Target, a beta-1,4-mannanase: GPLGSSACPSGATCGSYTVGGLGSRKQQVRNAGGSSLDLAVAMLETERMDTAYPYGDNKSGDAANFGIFKQNWLMLRSACAQFGGQGAGQYDNGAALNSSLGQDVSCLHQSQSHYGLDAWFAGHRNGASGLSSPNTADIAAYKAAVYWIKAQLDADSANLGNDTRFWVQVPAI

Starting minibinder, 68 residues: MLTIRTANGEEVDLRGKRVRILDSYRDKNGNVNVFFLVEDGDVETLKSAVLTPEEFEEFKRRLAEEAR

Co-folded model of the target and the binder:
């Protein structure tokens, strides 16, 4: 890869492999306004940058995740204007992001603008507890994984359109 | 010595190692979140740190000195 095969985040393993159709999907995300940072988040969260994972990521209420970035409902209803004023129990409305990449990317950008990038990462990774306690090792590791993938994309523009998926695994314990 | 505290609290001695800044952003507290590669022998590792603006300028200056 562009950073070499041994340039993983500290304390993690990482790599790449081919996912058929991913290049076309990367282009769709970019066409919807997705940056290399946005692609990195989507790539870390899902193999195919789609919403084929279980509904809400098997979570409900404020913890339910939607869209290709797995955005949690708490942050969506707090930061994305189309969901403004909604409560935790209305989380099914977040499913609109599963069927509209434009809304998905727009909500992502609104959320990052609302919280600022640092708090956004904390809440995105750990929900309400992350927003309350944003400086944990788990959140730092998540950010490093995202920026490692972003570095692959930034170092070689072919990765913005090819079928290569970059992945990071933080070892347990 | 060029020692840096990583975002998760680890202290790392960068003296004698090749270091390259990959990316950074300014957080809401005015601090710089920097992502950098550290080469130690044949192994490169991505690390991150949260630095005050003054620390970030010192970090960049020290890296430039080591490169020459």
């Amino acid at each position: 890869g562009p950073l070499g095969s041994s340039a993983c985040p500290s304390g993690a393993t990482c790599g790449s492999y081919t996912v058929g159709g991913l290049g076309s999907r990367k282009q769709q995300v970019r066409n919807a306004g997705g940056s290399s940072l946005d692609l990195a988040v989507a790539m870390l969260e899902t193999e195919r940058m789609d919403t084929a994972y279980p509904y809400g990521d098997n979570k409900s209420g404020d913890a339910a995740n939607f869209g290709i970035f797995k955005q949690n409902w708490l942050m969506l209803r707090s930061a994305c204007a189309q969901f403004g004023g909604q409560g935790a129990g209305q989380y099914d409305n977040g499913a609109a992001l599963n069927s509209s990449l434009g809304q998905d990317v727009s909500c992502l950008h609104q959320s990052q603008s609302h919280y600022g990038l640092d708090a956004w990462f904390a809440g995105h990774r750990n929900g309400a507890s992350g927003l309350s306690s944003p400086n944990t090792a788990d959140i730092a590791a998540y950010k490093a994984a995202v920026y490692w993938i972003k570095a692959q994309l930034d170092a070689d523009s072919a990765n913005l359109g090819n079928d290569t998926r970059f992945w990071v695994q933080v070892p347990a314990i | 010595m060029l020692t840096i505290r990583t975002a998760n609290g680890e202290e790392v001695d960068l003296r004698g190692k090749r270091v390259r800044i990959l990316d950074s952003y300014r957080d809401k507290n005015g601090n710089v979140n920097v992502f950098f590669l550290v080469e130690d022998g044949d192994v490169e590792t991505l690390k991150s740190a949260v630095l005050t603006p003054e620390e970030f300028e010192e970090f960049k200056r020290r890296l430039a000195e080591e490169a020459r």

The site combines the target's N-terminal loop, from Leu3 to Ser10, with a helical surface that includes Asp118, Lys143, Tyr147 and Trp148. The binder meets it mainly with its third, fourth and fifth strands. All structures and binding outcomes here are computed, and none is measured. Each variant is made from the current lead, the best design so far, and compared with it.

How does the D23P variant compare with the starting design in affinity for the target?

Result: It is predicted to fall far short. Binder Asp23, in the third strand, lies against target Tyr147 and forms a salt bridge with Lys150, though it is also near the like-charged Asp154. The variant cannot be placed reliably on the target. Proline removes both the charge and a backbone NH, so it may cost the salt bridge and distort the strand.

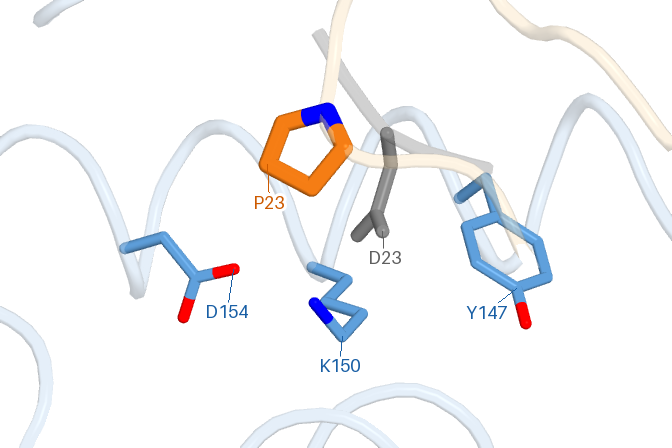
D23P overlaid on the earlier pose near target Tyr147, Lys150 and Asp154, with the old side chain gray, the new one orange and target residues blue. These views use one predicted model apiece and draw its polar contacts as dashes; the discussion ignores those that don't recur across predictions.

Would you expect K47E to help this binder engage the target?

Result: Yes, it is predicted to help. Binder position 47, in the fifth strand, hydrogen-bonds to target Ser10 as either lysine or glutamate. The reversed charge may suit the surroundings better, but the contacts do not show why. K47E is carried into the current lead.

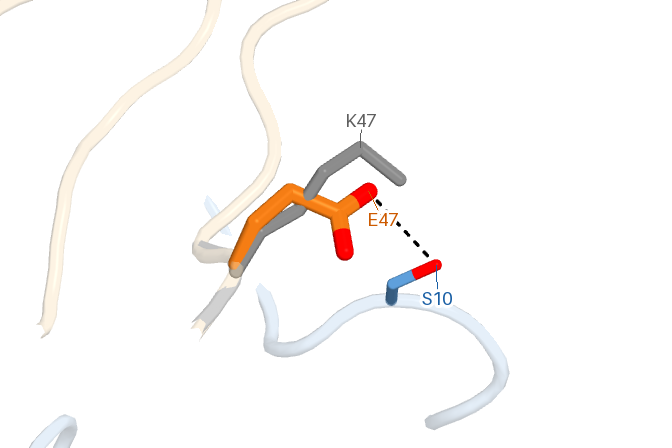
K47E beside target Ser10.

What would you expect if A7Y were applied to the binder?

Result: Expect much weaker binding. Binder Ala7, in a loop, only grazes target Ala140, whereas tyrosine rests against it. Added contact is therefore no guarantee of a gain. The ring may be too bulky for this loop position.

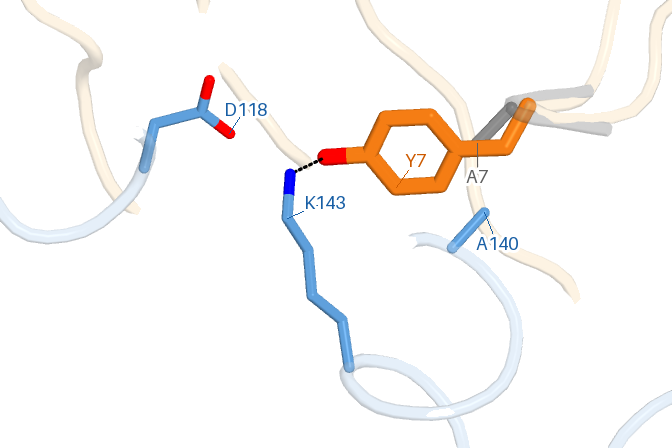
A7Y with target Asp118, Ala140 and Lys143.

In which direction does K28S/E47D push binding?

Result: Downward, by prediction. Binder Lys28, in a loop, hydrogen-bonds to the backbone of target His114 and lies along Tyr115 and Gly116. Serine trades these contacts for hydrogen bonds to Asp118, while binder Asp47 keeps the bond to target Ser10. Both side chains become shorter, and either change could be responsible.

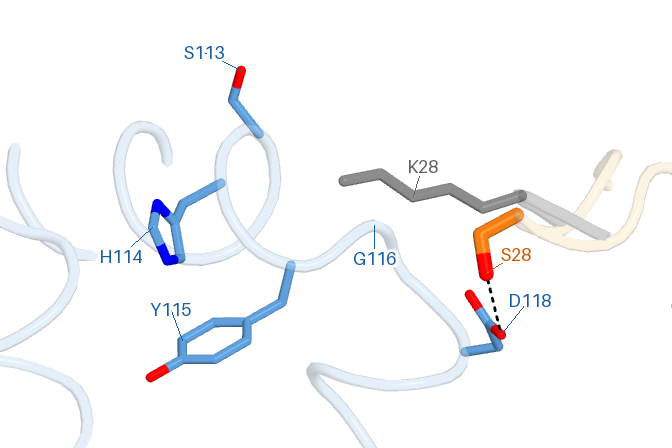
K28S with target His114, Tyr115, Gly116 and Asp118.

How does the E44F variant compare with the current lead?

Result: Its predicted affinity is far lower. Binder Glu44, in the fifth strand, touches target Ala7, and with phenylalanine no dependable pose emerges. A large nonpolar ring may sit poorly where this strand meets the target's N-terminal loop.

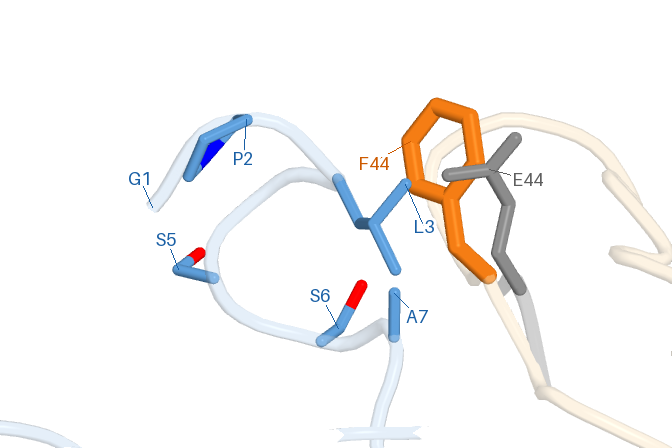
E44F near target Leu3, Ser5, Ser6 and Ala7.

Would you expect K28M to help the binder engage the target?

Result: No, it is expected to hinder engagement severely. Methionine keeps much of the length of binder Lys28, but its side chain has no charge and cannot donate a hydrogen bond to the backbone of target His114. The binding pose becomes uncertain, which suggests that lysine's charged tip matters more than its length alone.

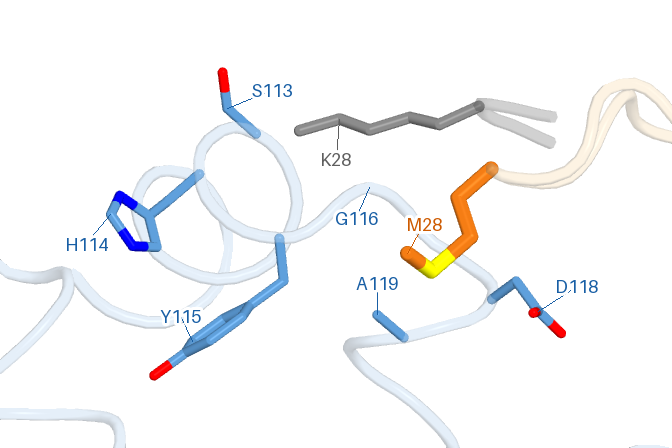
K28M with target His114, Tyr115, Gly116 and Asp118.

What would you expect if the binder carried Y25K?

Result: Expect a large loss of binding. Binder Tyr25, in the third strand, nestles against target Leu117, Asp118 and Tyr147, and hydrogen-bonds to Asp118 and Lys143. The lysine variant finds no convincing placement. Although lysine could pair with Asp118, it lacks the ring's broad surface and would bring a positive charge near Lys143, both plausible costs.

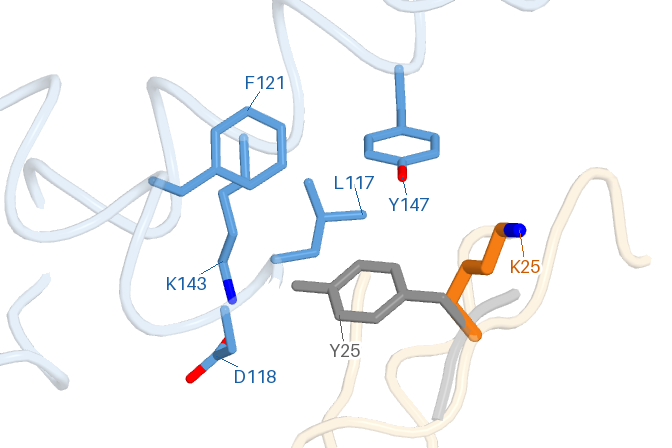
Y25K overlaid on the earlier pose, with target Leu117, Asp118, Phe121, Lys143 and Tyr147.

Which way does L46F push binding?

Result: Upward, in the prediction. Binder Leu46, in the fifth strand, makes backbone hydrogen bonds with target Cys8 and Ser10 while its side chain meets Ala144 and Trp148. Phenylalanine keeps all of this and also reaches Pro9 and Tyr147. Its ring probably fills the hydrophobic space between the target's loop and helix more completely. L46F joins K47E in the current lead.

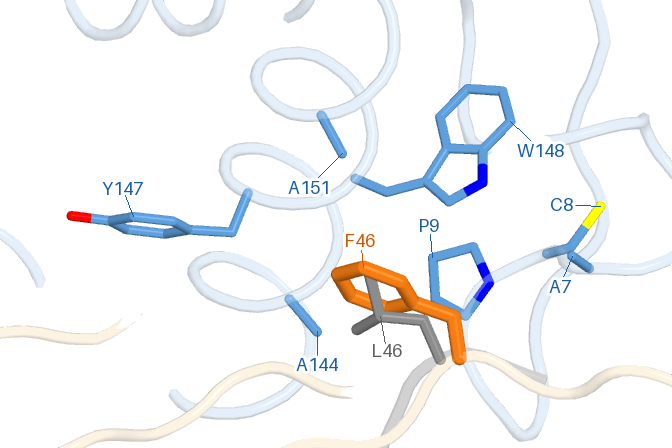
L46F among target Cys8, Pro9, Ala144, Tyr147 and Trp148.

How does the K28D variant compare with the current lead in affinity?

Result: It is predicted to bind far less well. Binder residue 28 leaves target His114, Tyr115 and Gly116, and instead touches Asn135 and forms a salt bridge with Lys143. Such different partners suggest that the loop or the whole binder has shifted, and the new salt bridge apparently does not compensate.

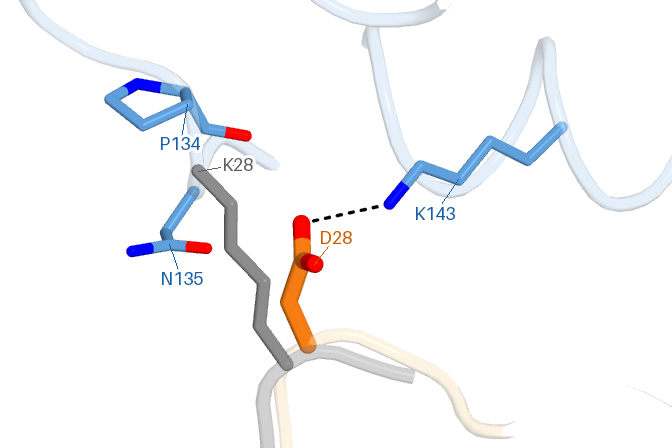
K28D with target Pro134, Asn135 and Lys143, the old binder overlaid on the new pose.

Would you expect F35V/E47N to improve engagement?

Result: No, predicted engagement drops sharply. In the current lead, binder Phe35, in the fourth strand, rests on target Tyr147, and binder Glu47 hydrogen-bonds to target Ser10. The variant has no trustworthy pose. Valine gives up an aromatic surface and asparagine gives up charge and reach, but their effects cannot be separated here.

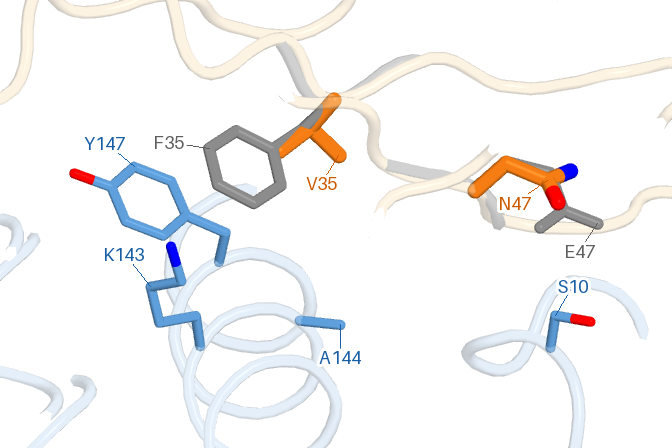
F35V/E47N overlaid on the earlier pose, with target Ser10, Lys143, Ala144 and Tyr147.

What would you expect from E47I?

Result: Expect binding to weaken greatly. Binder Glu47 hydrogen-bonds to target Ser10, while isoleucine makes no consistent contact with the target. Lysine, glutamate and aspartate all keep that bond, so the position appears to need a polar side chain.

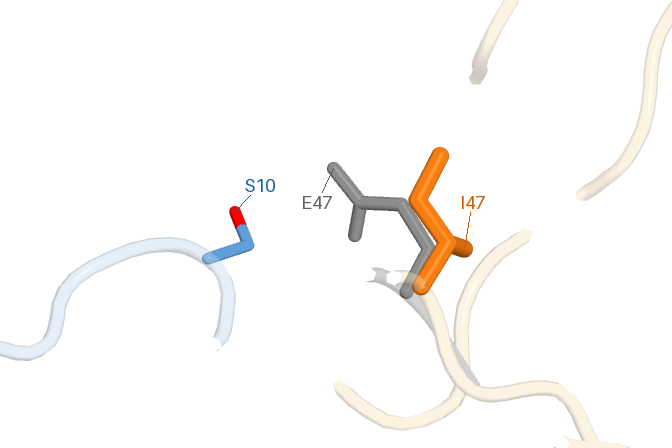
E47I beside target Ser10.

In which direction does L37A/F46W move binding?

Result: Steeply downward, as computed. Binder Leu37, in the fourth strand, touches target Leu3, a contact that alanine loses. Binder Trp46 still meets target Pro9, Tyr147 and Trp148 and gains Ala7, but it loses Ala144 and the backbone bond to Cys8. The larger ring may pry the strand from the target's loop, though the missing leucine could matter as much.

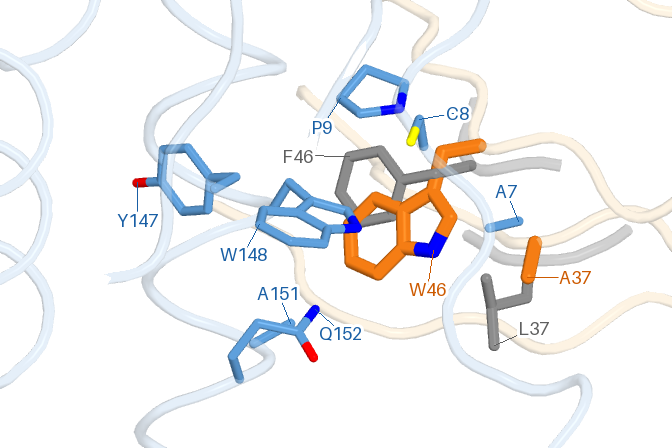
L37A/F46W with target Ala7, Cys8, Pro9, Tyr147 and Trp148.

How does the F35R variant measure up to the current lead?

Result: It falls well short, with a large predicted loss. Binder Phe35 lies on target Tyr147, and with arginine the complex cannot be modelled with confidence. Arginine can stack on aromatic rings, but here it probably puts a charge into a largely nonpolar contact, close to target Lys143.

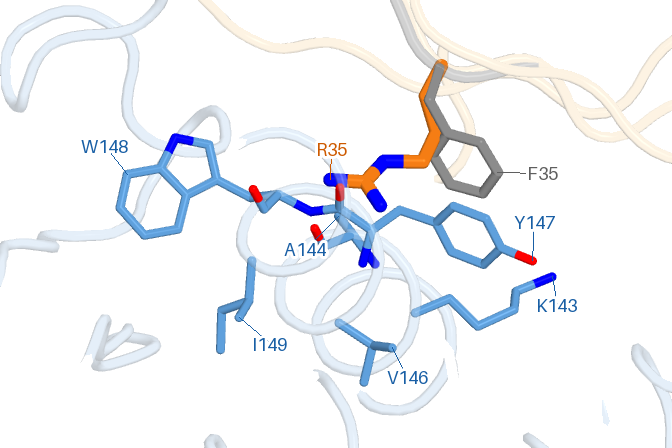
F35R overlaid on the earlier pose, with target Lys143, Ala144, Tyr147 and Trp148.

Would you expect F46H to help the binder engage?

Result: No, it is predicted to do considerable harm. Binder Phe46 sits among target Pro9, Ala144, Tyr147 and Trp148, whereas the histidine variant has no well-defined pose. Histidine is aromatic but smaller and more polar. Since leucine is tolerated here, hydrophobicity seems to matter more than having a ring.

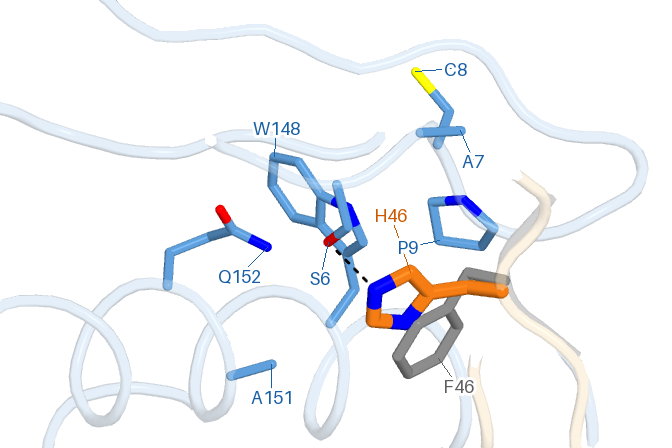
F46H near target Cys8, Pro9, Trp148 and Ala151.

What would you expect if D23R/E44V were applied?

Result: Expect far weaker binding. Binder Asp23 pairs with target Lys150 and touches Tyr147, and binder Glu44 touches target Ala7. Once both change, the binder's placement is unresolved. Arginine might attract target Asp154 but would face the positive Lys150, while valine removes a charge beside the target's loop. Neither mutation can be singled out.

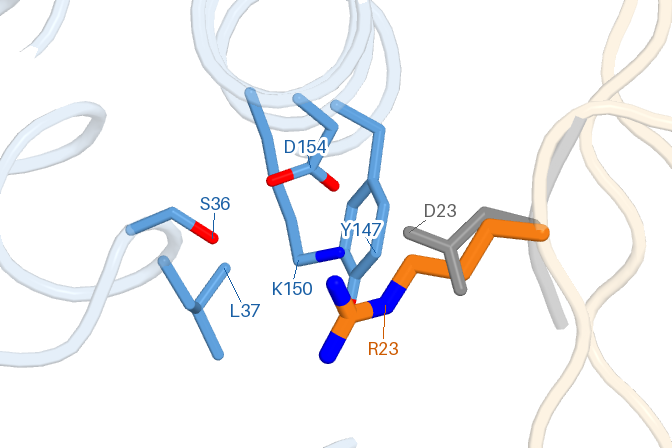
D23R overlaid on the earlier pose, with target Tyr147, Lys150 and Asp154.

In which direction does N8L/N29D push binding?

Result: Upward, according to the prediction. Binder Asn8, in a loop, only brushes target Ser10, Ala137 and Ala140, whereas leucine settles against Ala137, Ala140 and Ala141. Binder loop residue 29 has no lasting target contact as either asparagine or aspartate, and neighboring Lys28 loses its contacts with target Tyr115 and Gly116. Leucine covering the nonpolar alanine patch is a plausible explanation, but neither mutation is tested alone. Both are carried forward.

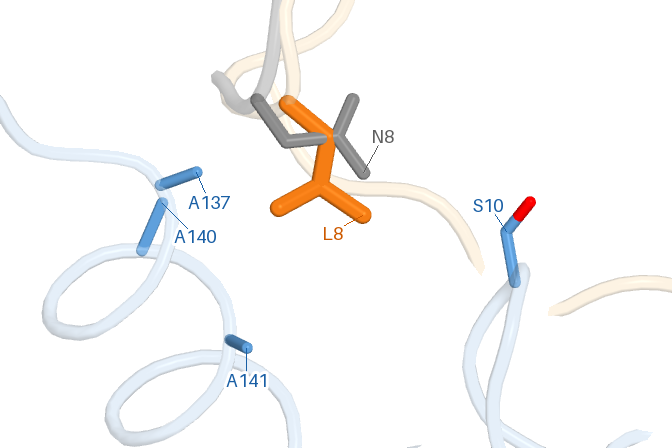
N8L with target Ser10, Ala137, Ala140 and Ala141.

The best design overall carries N8L/N29D/L46F/K47E. It is predicted to bind far better than the starting design, and its interface is modelled with confidence.

Final sequence: MLTIRTALGEEVDLRGKRVRILDSYRDKDGNVNVFFLVEDGDVETFESAVLTPEEFEEFKRRLAEEAR

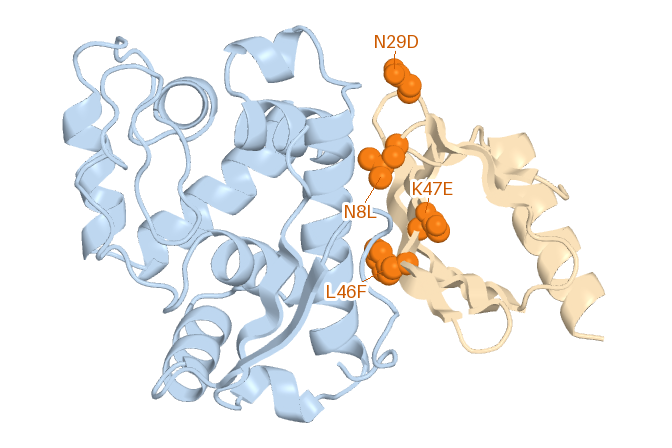
The final complex, with the target pale blue, the binder pale orange and side chains that differ from the start as orange spheres.

The predictions favor a binder with hydrophobic and aromatic side chains against the helix that bears target Tyr147. At binder position 46, phenylalanine does best of those tried, fitting among target Pro9, Ala144, Tyr147 and Trp148 while its backbone pairs with Cys8 and Ser10. Binder Tyr25 and Phe35 also meet target Tyr147, with Tyr25 adding a hydrogen bond to Asp118. Binder Leu8 suits the target's alanine patch, although its benefit is seen only together with Asp29.

Around this center, the predictions favor polar residues: binder Asp23 opposite target Lys150, Glu47 at target Ser10, and Glu44 beside target Ala7. Lysine remains the preferred residue at binder position 28, even though some of its contacts are absent from the final design. They disfavor positive charges at binder positions 25 and 35, histidine at 46, proline at 23, isoleucine at 47, methionine or aspartate at 28, and bulky rings at 7 and 44.